Designing an antibody Fv against a bacterial DUF4878 protein

An arginine in a loop of the target, a bacterial DUF4878 domain-containing protein, meets both the heavy chain (HC) and the light chain (LC) of the starting antibody. All structures and outcomes here are computed, with nothing measured.

Target: MKNTKYLSVLLAALFLFAACGKSGDSSLSDPKGSIAYQFELLKAGDVDKLKACFTERLRERITKDLVDKAKEKAGQYTIDDLFASSESGEYEGKKTTKVKMKNGRTLTTLVETDGKWLADTIWFN

Starting Fv: VH: QVQLQQSGAELARPGASVKLSCKASGYTFTSYAMNWVKQRTGQGLEWIGEINTSTGYAYYNEKFKGKATLTADKSSSTAYMQLSSLTSEDSAVYFCTRDTEPEPPSGQDSLYWGQGTLVTVSA VL: QAVVTQESALTTSPGETVTLTCRSSTGAVTAIESLNWVQEKPDHLFTGLIGGASNRMPGVPARFSGSLIGDKAALTITGAQTEDEAIYFCALAMLIGLVFGGGTKLTVL

Predicted structure:
């Protein structure tokens, strides 16, 4: 009996790195780059580019009203609040990365699609 | 299935210390933070603190700093809370609860709860 | 520090639809500030019902549903049953820590 649910590989690598300075689509090639880019887009209120950081099933949920409200709170956080460490895994044949906050809670799970790490939960609402 | 099995009731005198345990099963212990919650009779719930079970780092409600100490043992999948310098105000039921997680595609899980440990402090 | 406010008590009857509400003093919640509904039954039996405002936990009856309406979260029980008599807590999972509402005592007569 083989269930293909999440396989969590327990390798908590503690990387103390500054927020990525990259911009644009290339930031999605790296899990921390993906979160940093999403955070910058949220602070900028860029709805269309923010949608592209999420899996297709979530994009219609990312509305202007949602982004505008979340933008108001975004200044309370830093990239280090959002991304402390990560856990690699697999789901239905795709690579995943659970983004872990400082307290060990998962902010979102990123799913690798064609070299891009896309968020599969809306972490800002 | 997720289970959090807490240690048995404690009867203590003022000034003593007690150490409560919470043994986790049915999930990867180090993948989820563990919280501790206090409930006094007829009163609401108070968050005491949480521990990152992977790193062992703990965060505390300011009200409980110096009162509670959180630890975790990865090898036994067990979280601990020590309560020190006990007073009658510490008489309560104490719960461990596993923190929430987003789970694609379904969304965010809710909290899983232990059965609670009654602590009674009396002269 | 956020304050979570709930009705102190509500009364309903078997078969009725009842809605419990939860409000954070910091306004609308985000996924970082995950909103949860928790049921307490006698002998301190706590069960997580709803995570992420609307995600029903496995084994929770379909009559329970969660939603967000403006700056409030709602727990709706469609067709309340006598075993639904309990205390219902709203729990807000913050970036660090949890904030609980005062709980709503639901009576089913």
């Amino acid at each position: 009996m083989k269930n293909t649910k999440y396989l969590s590989v327990l390798l908590a690598a503690l990387f103390l790195f500054a927020a990525c300075g990259k911009s644009g689509d290339s930031s999605l090639s790296d899990p921390k780059g993906s979160i940093a880019y999403q955070f910058e887009l949220l602070k900028a209120g860029d709805v269309d580019k923010l949608k592209a950081c999420f899996t297709e099933r979530l994009r219609e949920r990312i509305t202007k009203d949602l982004v505008d409200k979340a933008k108001e709170k975004a200044g309370q956080y830093t990239i280090d609040d959002l991304f402390a460490s990560s856990e690699s895994g697999e789901y239905e044949g795709k690579k995943t990365t659970k983004v872990k906050m400082k307290n060990g809670r998962t902010l979102t799970t990123l799913v690798e699609t064609d070299g891009k790490w896309l968020a599969d939960t809306i972490w800002f609402n | 299935q997720v289970q959090l099995q807490q240690s048995g009731a404690e009867l203590a005198r003022p000034g003593a210390s007690v150490k409560l345990s919470c043994k986790a099963s049915g999930y990867t212990f180090t993948s989820y933070a563990m919280n501790w919650v206090k409930q006094r009779t007829g009163q609401g719930l108070e968050w005491i603190g949480e521990i990152n079970t992977s790193t062992g780092y703990a965060y505390y409600n300011e009200k409980f700093k110096g009162k509670a100490t959180l630890t975790a043992d990865k090898s036994s999948s067990t979280a601990y809370m020590q309560l020190s310098s006990l007073t009658s105000e510490d008489s309560a039921v104490y719960f461990c609860t596993r923190d929430t997680e987003p789970e694609p595609p379904s969304g965010q899980d809710s909290l899983y709860w232990g059965q609670g440990t009654l602590v009674t402090v009396s002269a | 520090q956020a304050v979570v406010t709930q009705e102190s008590a509500l009364t309903t009857s078997p078969g009725e639809t009842v809605t419990l509400t939860c409000r954070s003093s910091t306004g609308a919640v985000t996924a970082i500030e995950s909103l949860n509904w928790v049921q307490e039954k006698p002998d301190h039996l706590f069960t997580g019902l709803i995570g992420g405002a609307s995600n029903r936990m496995p084994g929770v009856p379909a009559r329970f549903s969660g939603s967000l309406i403006g700056d409030k979260a709602a727990l709706t029980i469609t067709g309340a049953q006598t075993e639904d008599e309990a205390i219902y807590f709203c729990a807000l999972a913050m970036l660090i820590g949890l904030v609980f509402g005062g709980g709503t005592k639901l009576t089913v007569l």

Numbering is sequential along each chain. Antibody residues are prefixed HC or LC, and unprefixed residues are the target's. Initially the arginine, R105, pairs with HC D99, while HC E50, HC N52 and HC Y59 surround N103.

The mutant combining LC I32S and LC S34Y is predicted to be advantageous and becomes the baseline. Serine gives up the isoleucine's contacts with Y77, L107 and W123, but tyrosine reaches T121 and hydrogen-bonds to the backbone of T106 and L107. The pose shifts and LC E33 pairs with R61, so the gain may reflect the whole rearrangement.

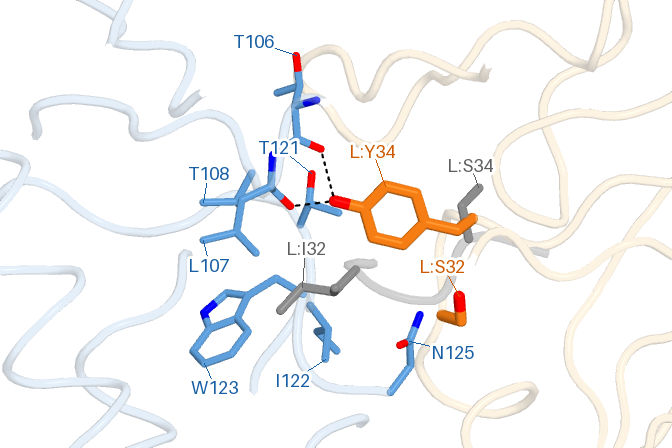
LC I32S and LC S34Y near T106, L107 and W123, with old side chains gray (overlaid on the new pose), new ones orange and target residues blue. Each close-up shows one of several predicted models, with close polar atoms joined by dashes; a bond that most other predictions lack is treated as absent in the text.

HC E50Y with LC L95Y is computed to be unfavorable. No reliable pose emerges. The glutamate had engaged N103 and R105, and the leucine Y77 and M101, so lost charge and added bulk are both plausible causes.

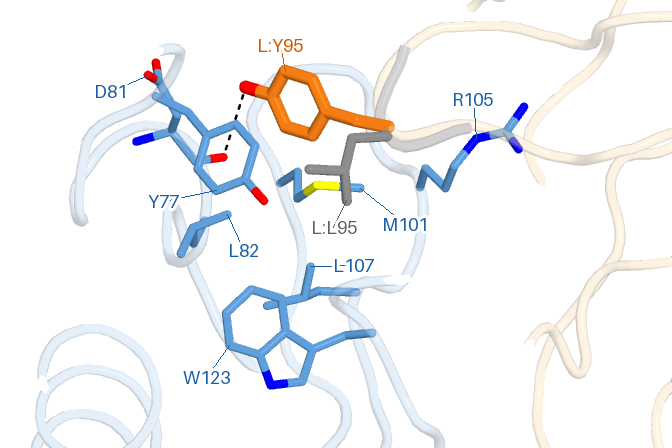
LC L95Y beside Y77, M101 and L107.

HC P105G with LC M94P is computed to be favorable, and both are kept. Glycine trades the proline's contact with Y91 for a backbone hydrogen bond to D120, and the HC P104 backbone now bonds to Y91, perhaps because the loop is freer. LC P94 preserves the backbone bond to R105.

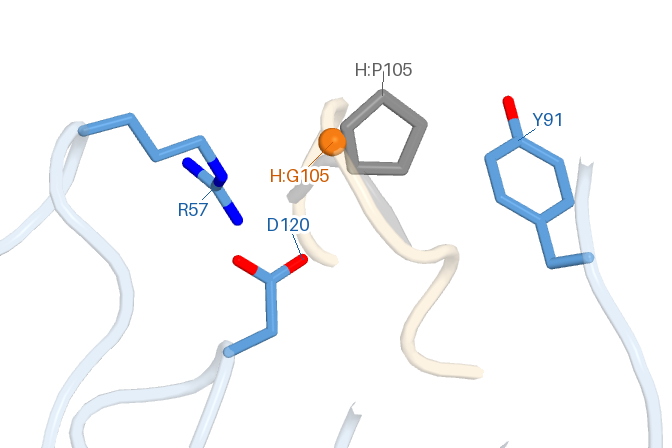
HC P105G with R57, Y91 and D120.

Together, HC E103G and HC S106D are predicted to be tolerated, with no clear change, and the baseline stands. Both original residues only graze the target. Aspartate adds a salt bridge to R57, possibly offset by the loss of the bond between HC P104 and Y91.

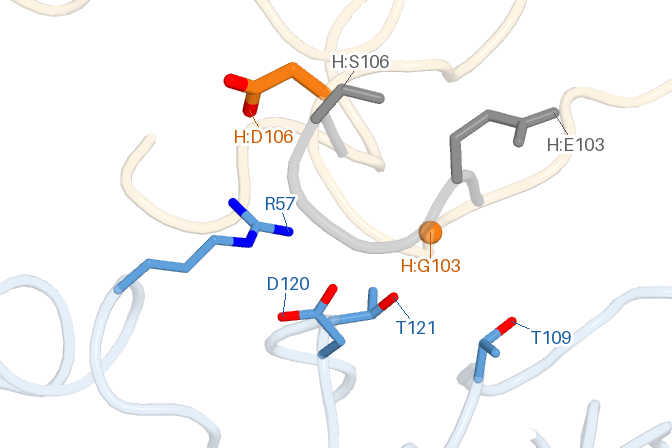
HC E103G and HC S106D near R57, T109 and D120.

A mutant carrying HC I51F, HC N52S, HC P104I and HC S106Q is predicted to be severely damaging. Isoleucine covers more of the strands around Y91, while phenylalanine and glutamine make no lasting contact. The shorter serine loses the asparagine's bond to the K102 backbone and its fit against N103 and G104, which may outweigh the added packing.

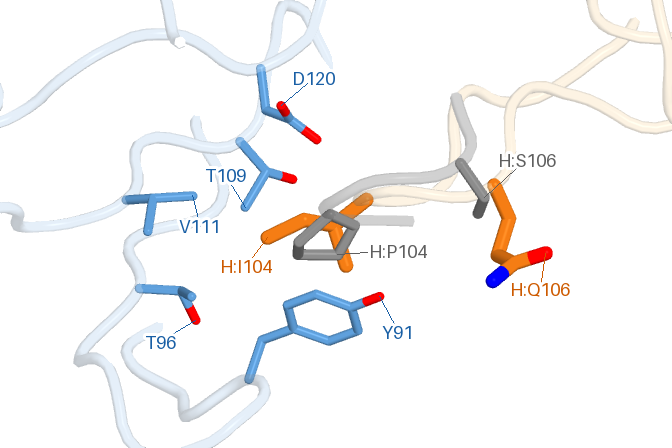
HC P104I and HC S106Q with Y91, T96 and V111.

The combination of HC S106D, LC E33N, LC A53T and LC A93I is predicted to be advantageous and becomes the baseline. Direct contacts do not explain this: asparagine gives up the salt bridge to R61, and the others touch little or nothing. Elsewhere HC D99 releases R105, while HC E50 settles against it, HC E103 against Y91 and LC L95 against L107, suggesting an indirect benefit.

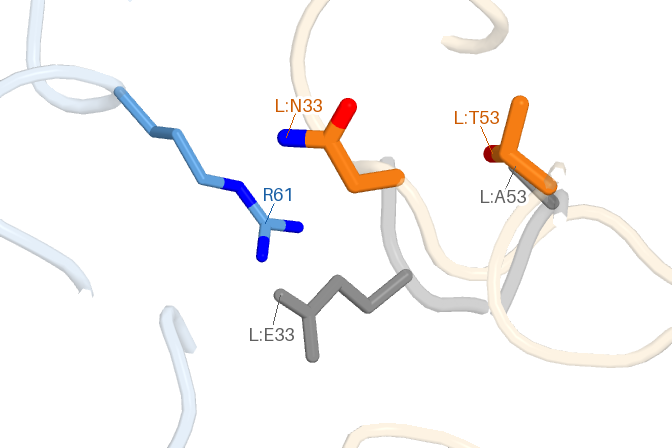
LC E33N and LC A53T with R61, the old binder overlaid on the new pose.

HC N52T, HC E101W, HC P104I and LC Y34E are together computed to be strongly unfavorable. The original residues contact the K102 backbone, T106, Y91 and T121, respectively. The mutant cannot be placed with confidence, leaving the cause unresolved.

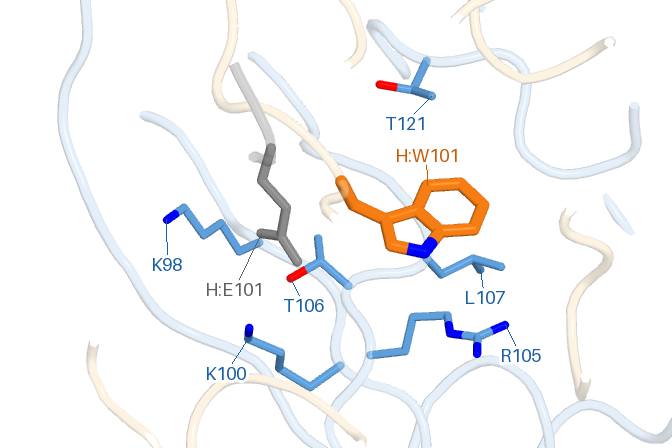
HC E101W among K98, K100 and T106.

LC G97F with LC L98H is predicted to be severely damaging. Histidine, like leucine, only brushes R105, but the glycine's backbone bond to that arginine disappears, as does the bond from HC N35. There may be no room here for a phenyl ring.

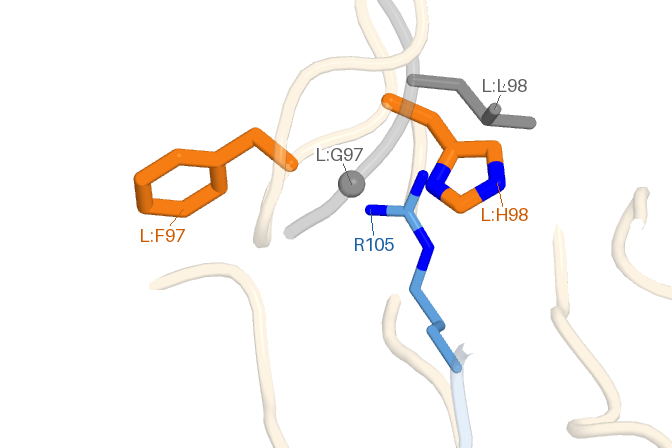
LC G97F and LC L98H beside R105.

Introducing HC A33L, HC N35P, HC E50D and LC G97Q is computed to be strongly unfavorable. Leucine touches more of the target loop, but proline and glutamine lose their predecessors' hydrogen bonds to R105. Aspartate keeps the salt bridge yet loses N103, and the pose shifts. Charge pairing alone seems insufficient to hold this loop.

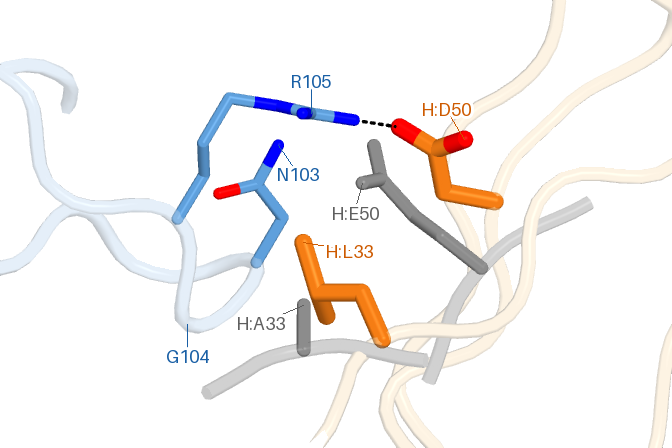
HC A33L and HC E50D with N103, G104 and R105.

HC P104Y with LC S32H is predicted to be damaging. Tyrosine retains the proline's contacts with Y91 and V111 and adds D120, while histidine remains peripheral. The pose shifts, perhaps to accommodate the larger ring, and HC E103 leaves Y91.

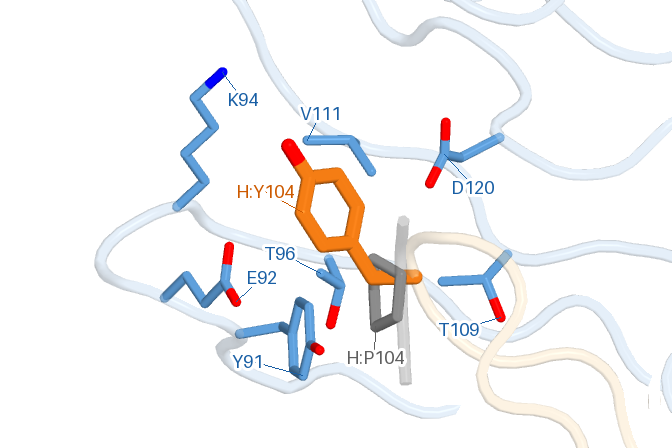
HC P104Y near Y91, V111 and D120.

Pairing HC P104R with LC P94G is computed to be unfavorable. Glycine keeps the backbone bond to R105. In a shifted pose, however, the new arginine abandons Y91 and V111 and lies near the target's R105, where like charges probably repel.

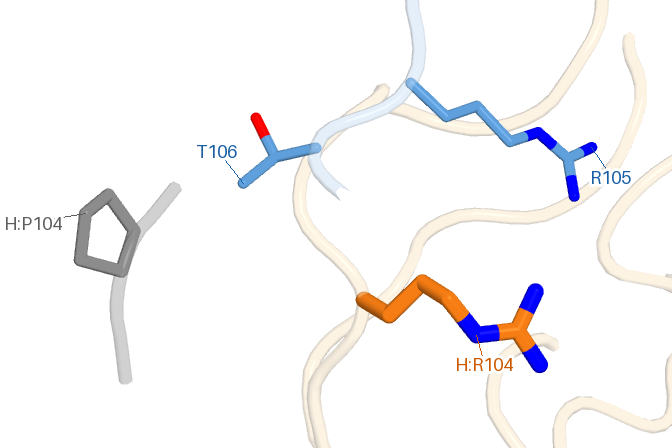
HC P104R with R105 and T106, the old binder overlaid on the new pose.

The mutant with HC P104T and LC L95T is predicted to be damaging. The HC threonine exchanges V111 for T109, and the LC threonine loses L107 while bonding to the W123 backbone. Small polar side chains may suit these largely nonpolar patches less well.

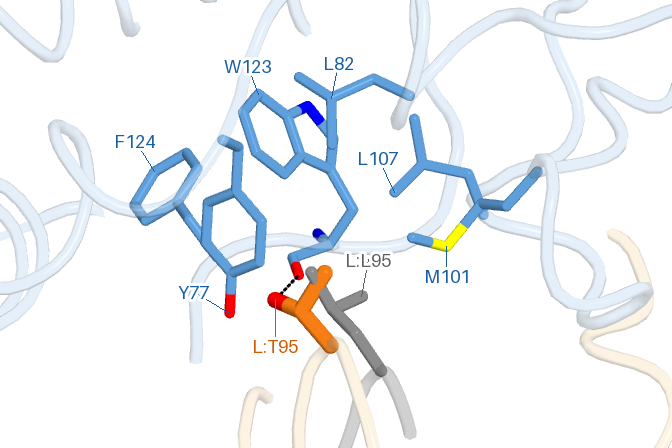
LC L95T among Y77, M101, L107 and W123.

LC S32G with LC G97V is computed to be strongly unfavorable. LC position 32 stays marginal, whereas valine loses the glycine's bond to R105. The pose shifts and LC P94 also releases R105, again suggesting that a side chain at LC position 97 disturbs this loop.

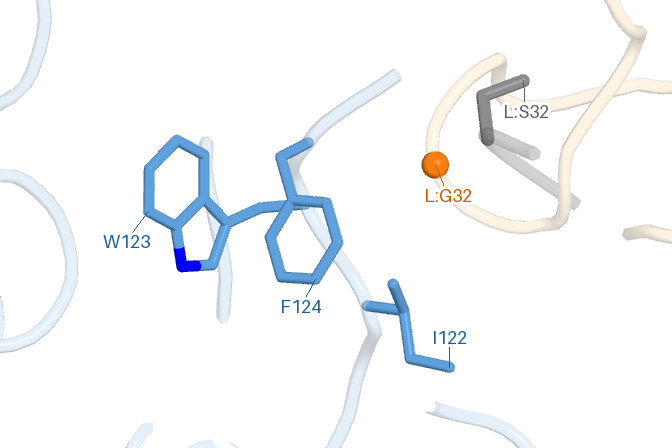
LC S32G near I122, W123 and F124, the old binder overlaid on the new pose.

Restoring two starting residues through HC G105P and LC Y34S is predicted to be damaging. Proline regains R57 and Y91 but loses the bond to D120, plausibly because it lacks a backbone NH. Serine gives up the tyrosine's contact with T121. Either loss could contribute.

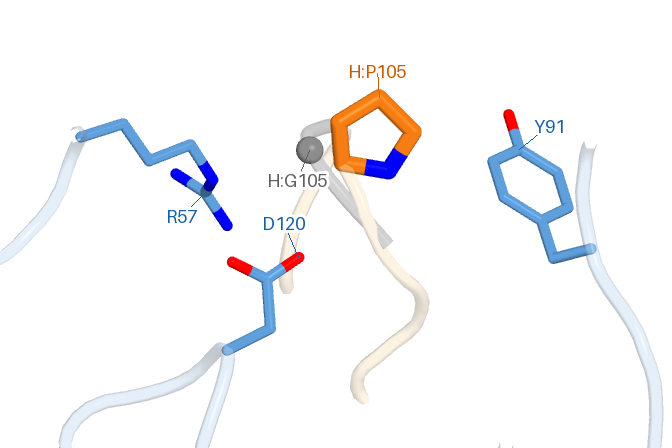
HC G105P with R57, Y91 and D120.

HC G105R with LC L95P is computed to be unfavorable. Arginine keeps the D120 bond and adds a salt bridge to E92, and proline retains the leucine's partners, so local contacts offer little explanation. Elsewhere, packing is lost between HC E50 and the target's R105, and between HC E103 and Y91.

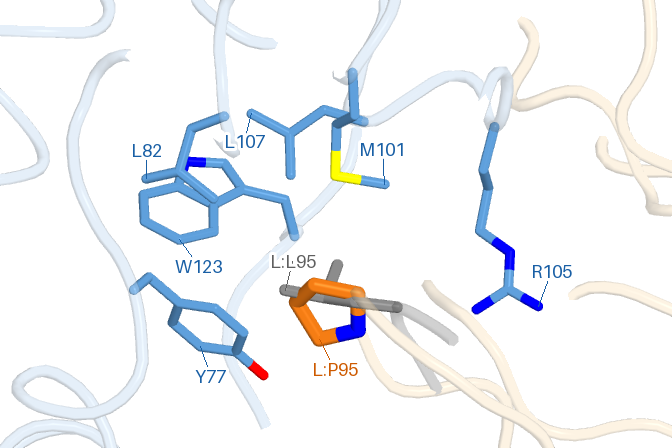
LC L95P among Y77, M101 and L107.

Combining HC S31Y, HC E50K, LC I96A and LC L98D is predicted to be severely damaging. Lysine loses the glutamate's hold on N103 and R105, as a charge reversal might, and both LC positions lose their faint contacts. The antibody adopts a different pose, with tyrosine against G104 and R105 in place of the serine's bond to K100.

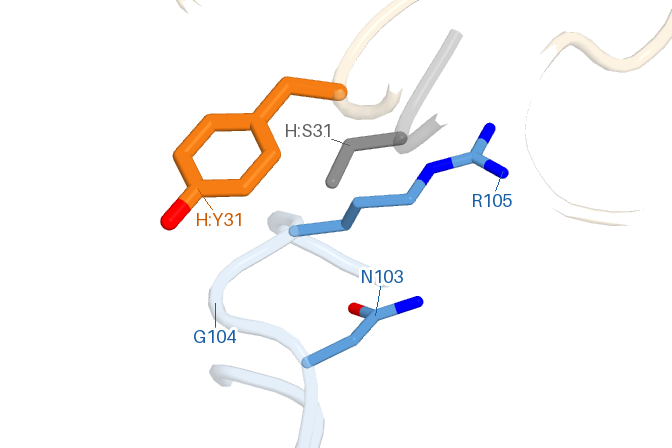
HC S31Y with N103, G104 and R105, the old binder overlaid on the new pose.

HC N52R with LC S32A is computed to be strongly unfavorable. Alanine, like serine, hardly meets the target. Arginine forfeits the bond to the K102 backbone and brings positive charge beside R105, which may explain why the pose shifts and HC E50 loses its bond to N103.

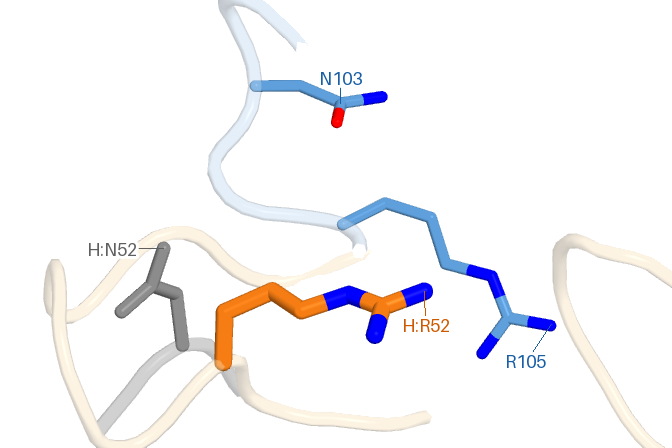
HC N52R with N103 and R105, the old binder overlaid on the new pose.

The best design carries the HC mutations P105G and S106D and the LC mutations I32S, E33N, S34Y, A53T, A93I and M94P. It is computed to be far more favorable than the start, although confidence in its predicted interface is moderate.

Final Fv: VH: QVQLQQSGAELARPGASVKLSCKASGYTFTSYAMNWVKQRTGQGLEWIGEINTSTGYAYYNEKFKGKATLTADKSSSTAYMQLSSLTSEDSAVYFCTRDTEPEPGDGQDSLYWGQGTLVTVSA VL: QAVVTQESALTTSPGETVTLTCRSSTGAVTASNYLNWVQEKPDHLFTGLIGGTSNRMPGVPARFSGSLIGDKAALTITGAQTEDEAIYFCALIPLIGLVFGGGTKLTVL

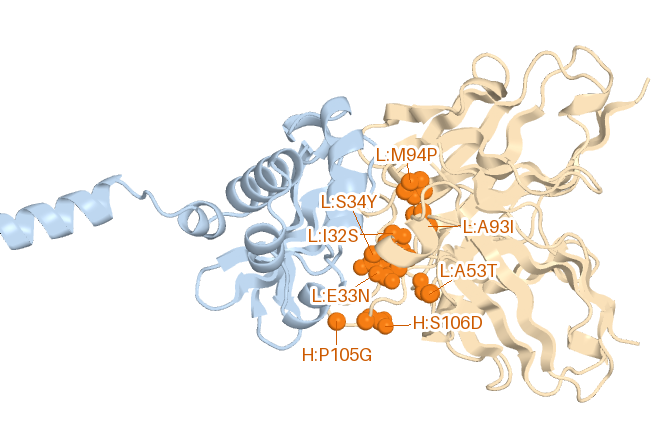
The final complex, with the target pale blue, the binder pale orange and side chains that differ from the start as orange spheres.

The predictions favor a binder that closely encloses the target loop from K102 to R105. An acid with the reach of HC E50 engages both N103 and R105, while neutral amides at HC N35 and HC N52 bond to R105 and the K102 backbone. LC P94 and LC G97 add backbone bonds to R105, the latter seen only with glycine. On either side, modest nonpolar residues appear best suited: LC L95 against Y77, M101 and L107, and HC P104 against Y91 and V111. Glycine at HC position 105 reaches D120 through its backbone, and tyrosine at LC position 34 covers T121.

The predictions disfavor positive charge near the target's R105, a larger residue in place of LC G97, and extra packing gained at the expense of the loop's hydrogen bonds. Because every mutant combines mutations, these preferences for individual positions remain inferences.